Biochemist: This site on a phage protein mixes exposed hydrophobic side chains with charged groups and polar loops. How does a nanobody cover the greasy parts while giving the polar ones suitable partners?

The target sequence is: MTQQYNNFEREFGWEDEIVQDSSYVLLEPGEYWFTVTKIERQRHIPNPNSRSKNPLPPCNKAVVTLSILNMEGDKKEITYNLFLHSRTEGMLSAFFGAIGLKKHGEPLKMDWNAVLNSVGVCNVKKAISTNGNEYNDIGFMVYADEVDVTKQLNTRPNLLNQNSYPQNGSNQNYQQPAYQQPQQPNFAQQPQAQAGYQAGQF

The starting nanobody is: EVKLVESGGGLVQPGGSLRLSCAASGFIFDINFIGWYRQTPGKQRDLVADIQPGGSTYYGDSVKGRFTISRDNTKNTVYLQMNSLKPEDTAVYYCAAFLSHYDPDFYWGQGTQVTVSS

Predicted complex (target, then binder):
């Protein structure tokens, strides 16, 4: 590997060496402000090769994309799975608590329409894939009323930028969510955690 | 190897108290979700209480106000303090770890019997 990075557009030969990695962001462990930028409804089906005596039964699954901007402005997107099952109700409660919809000890009728574009604080950690590569995962959610605003390693998303929706009677500086613009693909995607995590990987 | 070992179960009269312990090994304790579940014959394992790495707790409605979950990261141990016990609290109590939301396999202990009878 002896060629310098070359910024000029060119084709590659079949045997050329690829030097530049995709754009990959690896966050330092800690608390971060996130924005929910995507939600998908899926179905959880237990892994048939699971060694668990009592695996989580089939249930609905919400796959939530958490977008995190670091202080340098780099974006990291981390998927987070929420299982709609009483066995994992504490995790559901913490998620809705983080986005400000659930209080401790109070029931909540889940409103998934309120999840998109919501903001909260989560703990981000580093994990190691089976191939030895580091990636970011979510450690836990922080209830909105328990947030210590001095702890986050990034800045809370700007409410004016997040409030691209029309406000009462205001049309002056109409901002749309950036996700409606074509953007350069950001290849810094979280490596998906493999099914069958090693014990203690998290 | 993930290992969870429960202790502290036993026979107690209604209104009494017990403290369950769950000693954990084989995973990074202080970054993972751990909880207590209980099961009566012929029924599914119900969530009793859980505790997140950041310290937030969740309690099932039937035990809220009577049970307290806590963790000691220096001993890799999770506790369940059970007060004001009722006959309907009689069950096998299991400690379980949830290590990955990408593949939600629970890792279970062997269980400890709690019996509340007059």
């Amino acid at each position: 590997m002896t060629q310098q990075y070359n910024n000029f557009e060119r084709e590659f030969g079949w045997e050329d060496e690829i030097v530049q990695d995709s754009s990959y962001v690896l966050l330092e462990p800690g608390e971060y402000w996130f924005t929910v930028t995507k939600i998908e409804r899926q179905r959880h089906i237990p892994n048939p090769n699971s060694r668990s005596k009592n695996p989580l039964p089939p249930c609905n699954k919400a796959v939530v994309t958490l977008s995190i901007l670091n202080m340098e402005g780099d974006k990291k997107e981390i998927t987070y799975n929420l299982f709609l099952h009483s066995r994992t109700e504490g995790m559901l409660s913490a998620f809705f608590g983080a986005i400000g919809l659930k209080k401790h000890g109070e029931p909540l009728k889940m409103d998934w329409n309120a999840v998109l574009n919501s903001v909260g604080v989560c703990n981000v950690k580093k994990a190691i894939s089976t191939n030895g590569n580091e990636y970011n995962d979510i450690g836990f959610m922080v209830y909105a009323d328990e947030v210590d605003v001095t702890k986050q390693l990034n800045t809370r998303p700007n409410l004016l930028n997040q409030n691209s929706y029309p406000q009462n009677g205001s049309n002056q500086n109409y901002q749309q969510p950036a996700y409606q613009q074509p953007q350069q693909p950001n290849f810094a995607q979280q490596p998906q955690a493999q099914a069958g995590y090693q014990a203690g990987q998290f | 190897e993930v290992k969870l070992v429960e202790s502290g179960g036993g026979l107690v009269q209604p209104g009494g108290s017990l403290r369950l312990s769950c000693a954990a090994s084989g995973f990074i304790f202080d970054i993972n979700f751990i909880g207590w579940y209980r099961q009566t014959p012929g029924k599914q394992r119900d969530l009793v209480a859980d505790i997140q790495p950041g310290g937030s707790t969740y309690y099932g409605d039937s035990v809220k106000g009577r049970f307290t979950i806590s963790r000691d990261n220096t001993k890799n141990t999770v506790y369940l303090q059970m007060n004001s016990l009722k006959p309907e609290d009689t069950a096998v109590y299991y400690c379980a770890a949830f290590l990955s939301h990408y593949d939600p396999d629970f890792y279970w202990g062997q269980g400890t019997q709690v019996t509340v009878s007059s």

Structural biologist: We can ask that of each mutant, comparing it with the current lead, the best design so far. All structures and binding outcomes here are computed predictions, not measurements. Numbering runs sequentially along each chain, not by an antibody scheme.

Biochemist: What does Q52A+F98Y do?

Structural biologist: The binder's Gln52, in CDR2, rests on target Phe140, and its Phe98, in CDR3, on target Phe83 and Met91. The mutant is strongly disfavored by the calculation. No reliable binding arrangement emerges. Alanine may lose contact, or the added hydroxyl may suit a hydrophobic patch poorly, but the effects cannot be separated.

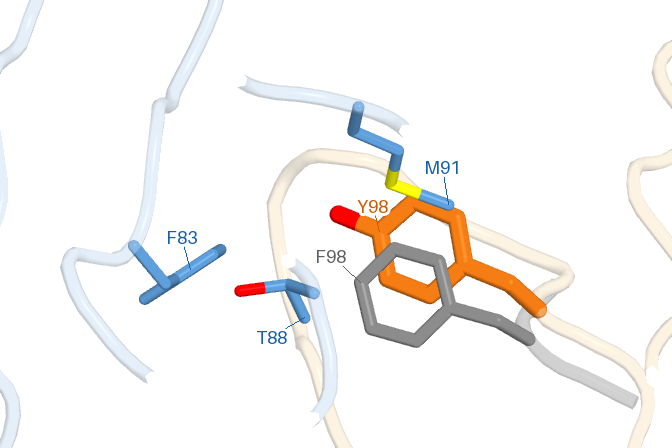
F98Y near target Phe83, Thr88 and Met91, with the old side chain gray, the new one orange and target residues blue. Only one of the repeated predictions is pictured each time, with dashes for its possible hydrogen bonds; the text follows the consensus of the predictions, so the two can differ.

Biochemist: And F106L?

Structural biologist: Phe106 in CDR3 lies against target Leu56, Arg87 and Thr88, while its backbone hydrogen-bonds to Ser52. Predicted binding is reduced. Leucine keeps only the backbone bond, the binder shifts, and its Trp108 loses contact with target Arg87 and a bond to Asn54. A smaller, branched side chain probably cannot cover the same surface.

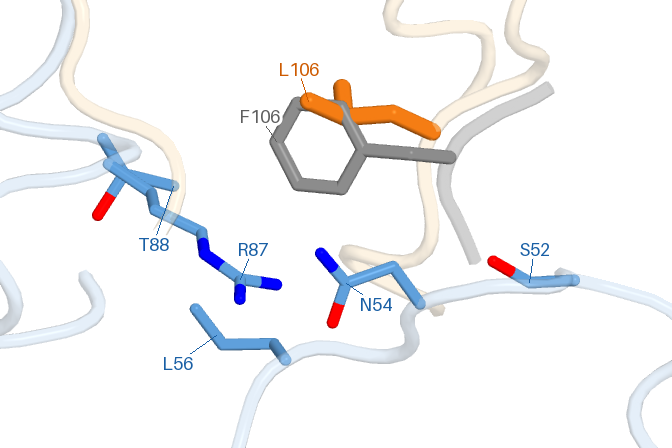
F106L beside target Ser52, Leu56, Arg87 and Thr88.

Biochemist: What about F106Y at the same spot?

Structural biologist: It is also predicted to bind more weakly. Tyrosine touches target Arg87 and Thr88 and bonds to the Arg87 backbone, but the Leu56 and Ser52 contacts disappear as the binder moves. Accommodating the hydroxyl seems to cost more than its bond returns.

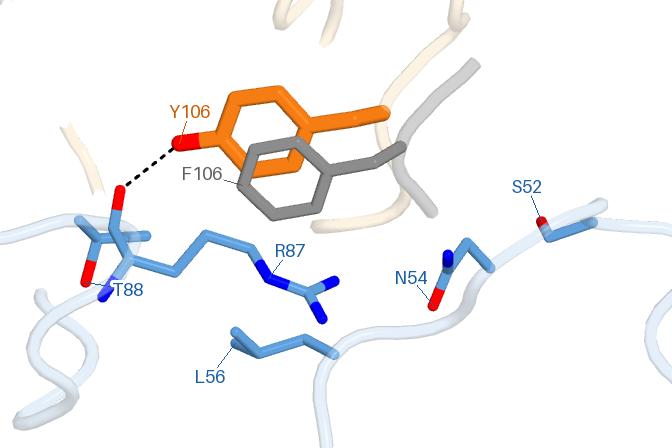
F106Y beside target Ser52, Leu56, Arg87 and Thr88.

Biochemist: How does S56K+F98L fare?

Structural biologist: Ser56 in CDR2 touches target Tyr143 and hydrogen-bonds to Glu146, while binder Phe98 covers target Phe83 and Met91. Predicted binding is greatly reduced. The binder cannot be placed with confidence, so contacts offer no explanation, and nothing shows lysine pairing with the glutamate.

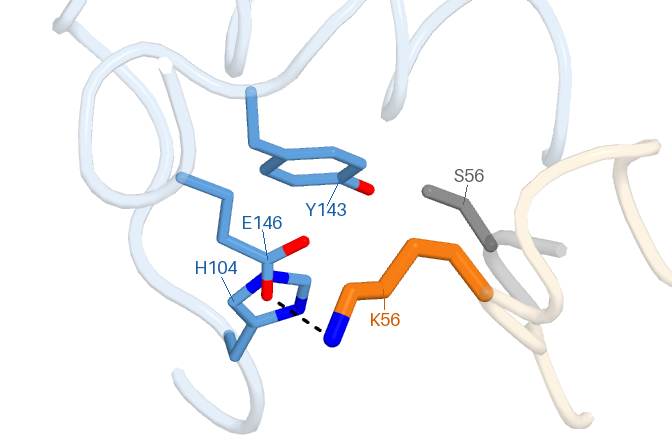
S56K near target His104, Tyr143 and Glu146.

Biochemist: What happens with Q52N+P104G?

Structural biologist: Binder Gln52 meets target Phe140, and Pro104 in CDR3 sits against target His44, Leu56 and Phe83. This mutant is predicted to bind much more tightly and becomes the current lead. The shorter Asn52 still reaches Phe140, and Gly104 forms a backbone-to-backbone hydrogen bond with target Leu56. The binder resettles, bringing its Phe33 and Phe98 onto target Thr88. Better seating of those rings may be the reason, though neither edit can claim it alone.

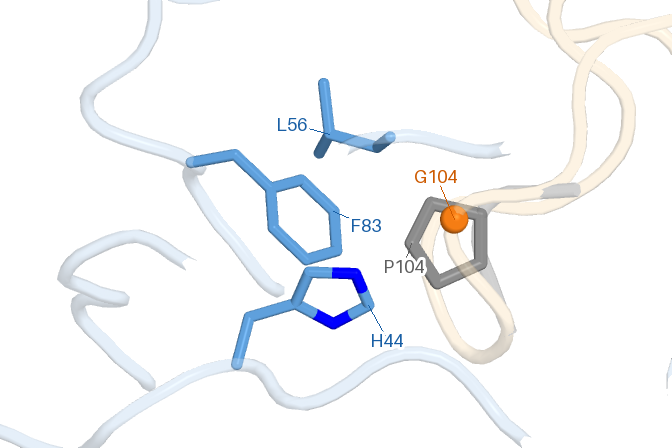
P104G among target His44, Leu56 and Phe83.

Biochemist: With both edits carried forward, what does I28H+F106Q do?

Structural biologist: Ile28 in CDR1 has no consistent partner, while binder Phe106 still covers target Leu56, Arg87 and Thr88. The calculation strongly disfavors the pair and gives no dependable complex. Exchanging the ring for a polar amide is the likelier cause.

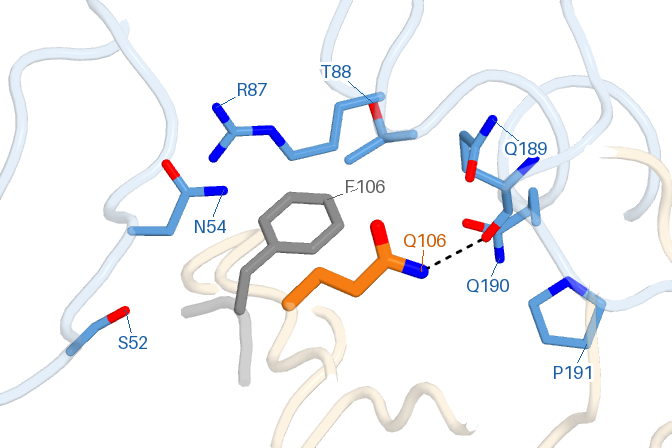
F106Q with target Ser52, Asn54, Arg87, Thr88 and Gln189 to Pro191.

Biochemist: And F106Y, now on the current lead?

Structural biologist: The phenylalanine being replaced has the same partners as before. Predicted binding is greatly reduced, this time with no trustworthy placement. Even one extra hydroxyl appears hard to fit here.

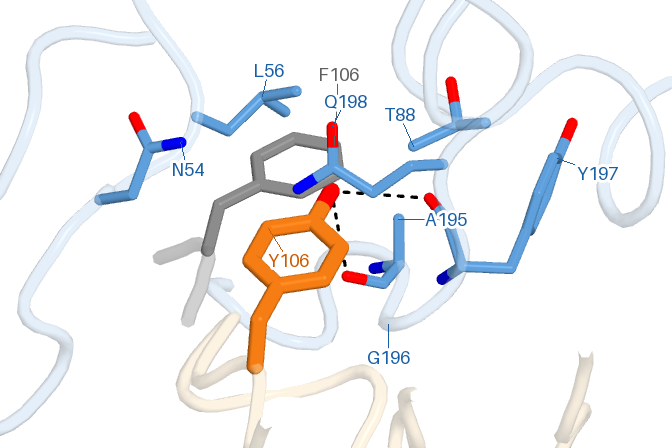
F106Y with target Asn54, Leu56, Thr88 and Ala195 to Gln198.

Biochemist: What about I28T+G104P, which brings the proline back?

Structural biologist: Binder Ile28 makes no lasting contact, and Gly104 bonds to the backbone of target Leu56. Predicted binding is essentially unchanged, so the current lead stays. Thr28 remains unengaged, and proline again meets target His44, Leu56 and Phe83. Either residue seems acceptable at 104, which points to Asn52 for the earlier gain, although the edit at 28 clouds that inference.

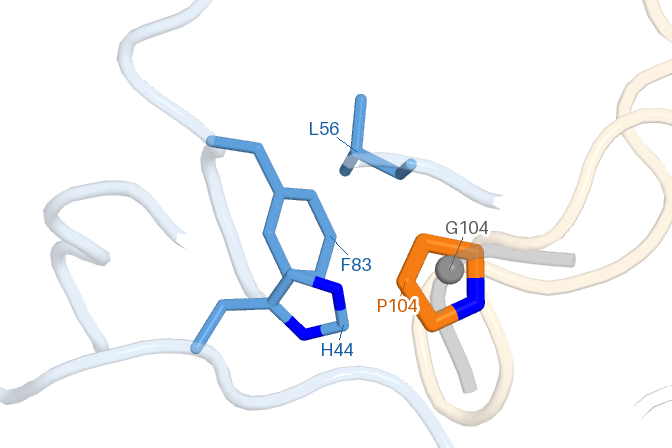
G104P among target His44, Leu56 and Phe83.

Biochemist: How does F33T+F106V come out?

Structural biologist: Phe33 in CDR1 lies on target Thr88 and Met91, and binder Phe106 shares Thr88 while reaching Leu56 and Arg87. The mutant is predicted to bind far more weakly. No convincing complex forms, plausibly because two small, branched side chains cannot fill the space of two rings.

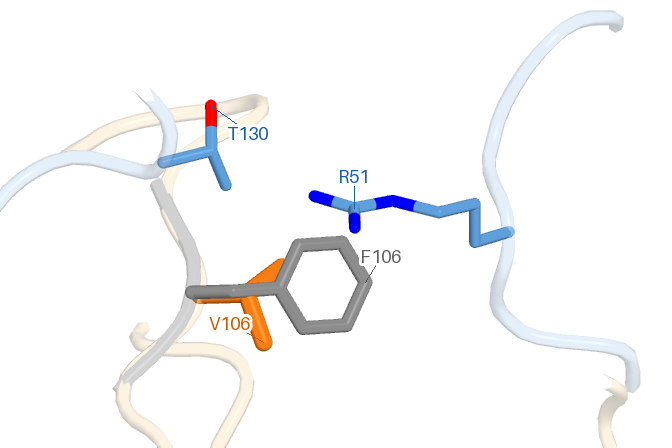
F106V near target Arg51 and Thr130, with the old binder laid onto the new pose.

Biochemist: And F33D by itself?

Structural biologist: That replaces the ring on target Thr88 and Met91, and is strongly disfavored by the calculation. Aspartate touches only Met91, and binder His101 loses some contact with target Asn81. Stripping water from a carboxylate beside methionine is probably costly, on top of losing the ring.

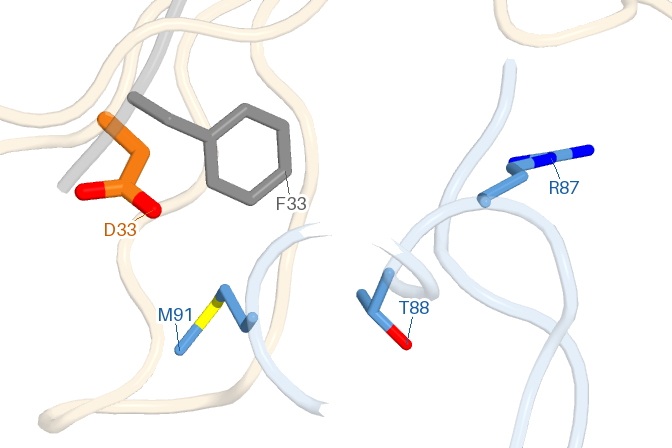
F33D beside target Arg87, Thr88 and Met91.

Biochemist: What does F29L+P53F do?

Structural biologist: Phe29 in CDR1 just grazes target Lys125, and Pro53 in CDR2 rests on target Phe140. Predicted binding is reduced. Leu29 gains a backbone bond to Lys125, but Phe53 hardly meets Phe140, and binder His101 loses bonds to target Asn81. Compact, rigid proline may fit Phe140 better, though the edits are not separated.

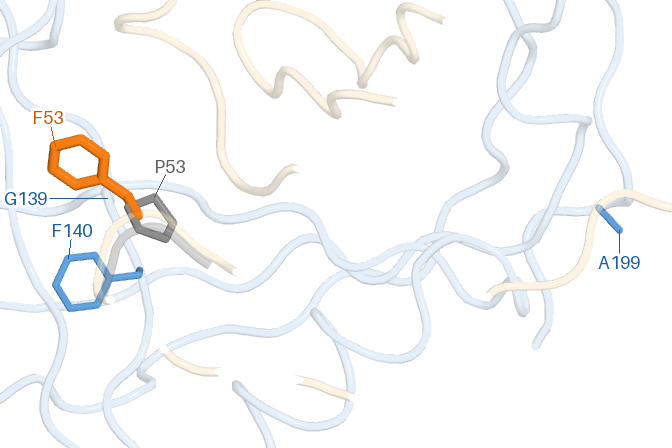
P53F near target Gly139, Phe140 and Ala199.

Biochemist: What about S56M+F106D?

Structural biologist: Binder Ser56 contacts target Tyr143 and Glu146, and Phe106 occupies its usual patch. This pair is predicted to bind much more weakly, and its placement is uncertain. Target Arg87 might look like a partner for aspartate, but the variants at 106 suggest that this surface prefers a nonpolar ring.

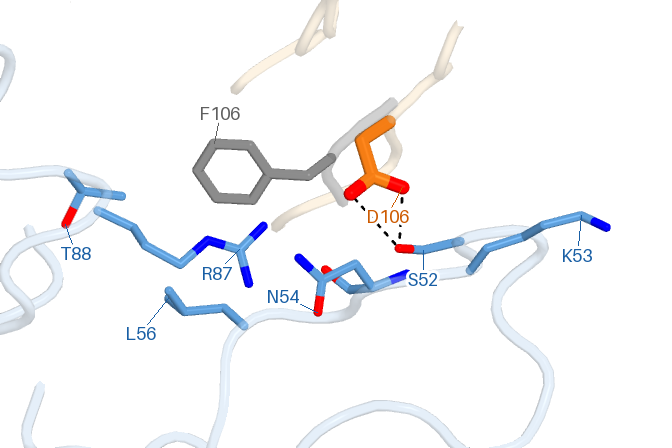
F106D with target Ser52, Lys53, Leu56, Arg87 and Thr88.

Biochemist: How does Y58H+F98K fare?

Structural biologist: Tyr58 in CDR2 hydrogen-bonds to target Glu89 and lies along that helix at Gly90 and Ser93. Binder Phe98 covers target Phe83, Thr88 and Met91. The calculation strongly disfavors the mutant. His58 keeps Gly90 and bonds to target Tyr143 instead of Glu89, while Lys98 retains only Met91. Lost helix contact and a charge on the hydrophobic patch could both contribute.

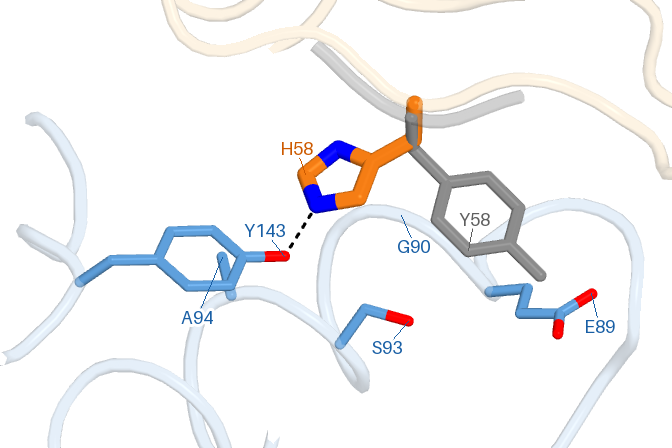
Y58H near target Glu89, Gly90, Ser93 and Tyr143.

Biochemist: And D30Q+H101F?

Structural biologist: Asp30 in CDR1 brushes target Lys125. His101 in CDR3 touches target Tyr80, Asn81 and Met91, with hydrogen bonds to Asn81 and Asp137. Predicted binding is about the same, and neither edit is kept. Gln30 still only brushes Lys125, and Phe101 has no stable partner. The histidine's bonds may be worth little more than bonds to water, or new contacts elsewhere may compensate.

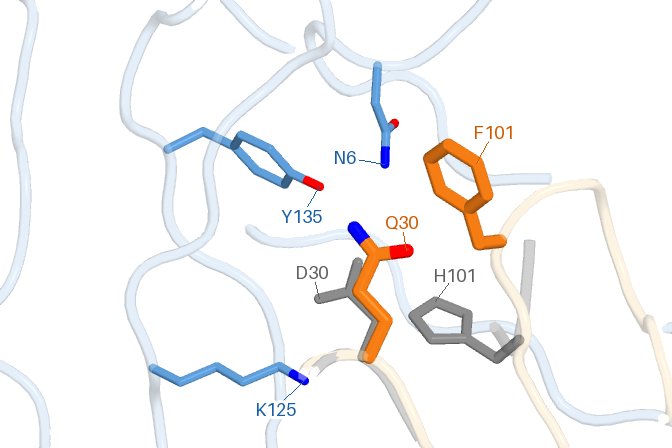
H101F and D30Q with target Asn6, Lys125 and Tyr135, the old binder laid onto the new pose.

Biochemist: What happens with F29E?

Structural biologist: Binder Phe29 makes only glancing contact with target Lys125. Predicted binding is improved, and this becomes the current lead. The backbone of Glu29 bonds to Lys125, that of binder Asp103 bonds to target His44, and binder Phe98 reaches target Leu56, while His101 gives up bonds to target Asn81. Both new backbone bonds also appear in F29L+P53F, so they do not explain the gain by themselves. Glutamate may suit an exposed position near lysine, although no salt bridge is modelled.

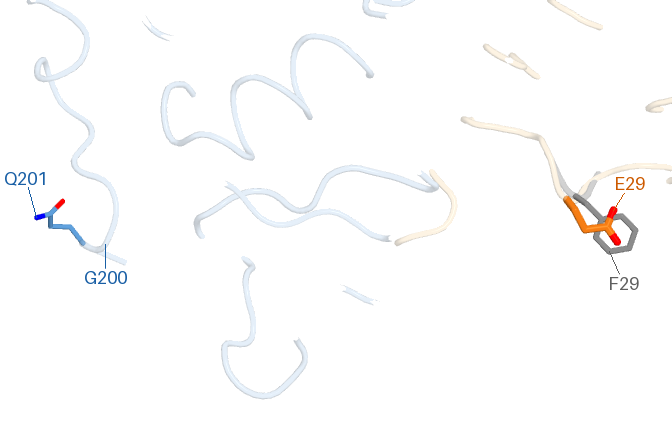
F29E with target Gly200 and Gln201.

Biochemist: Which design is best overall?

Structural biologist: The one carrying F29E+Q52N+P104G. It is predicted to bind much more tightly than the starting nanobody, and its interface is modelled with confidence.

Its sequence is: EVKLVESGGGLVQPGGSLRLSCAASGFIEDINFIGWYRQTPGKQRDLVADINPGGSTYYGDSVKGRFTISRDNTKNTVYLQMNSLKPEDTAVYYCAAFLSHYDGDFYWGQGTQVTVSS

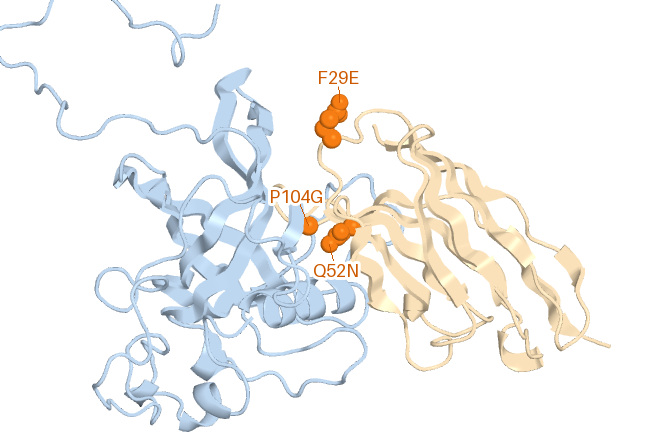
The final complex, with the target pale blue, the binder pale orange and side chains that differ from the start as orange spheres.

Biochemist: So what does this target want from a binder?

Structural biologist: The predictions favor phenylalanines at binder positions 33, 98 and 106, covering target Leu56, Phe83, Arg87, Thr88 and Met91. The case is clearest at 106, where even leucine and tyrosine are disfavored; position 98 changes only alongside other edits. In the model, the binder's framework residues Tyr37 and Trp108 also lie against Arg87 and hydrogen-bond to the target backbone.

Around that core, the predictions favor compact Asn52 and Pro53 against target Phe140, Tyr58 along the target's Glu89 helix and a small Ser56 by target Tyr143, though all of this rests on paired edits. They prefer glutamate at binder position 29, near target Lys125, while positions 28, 30, 101 and 104 appear to allow some variation. Above all, they argue against shrinking the central rings or putting hydroxyls, amides or charges in their place.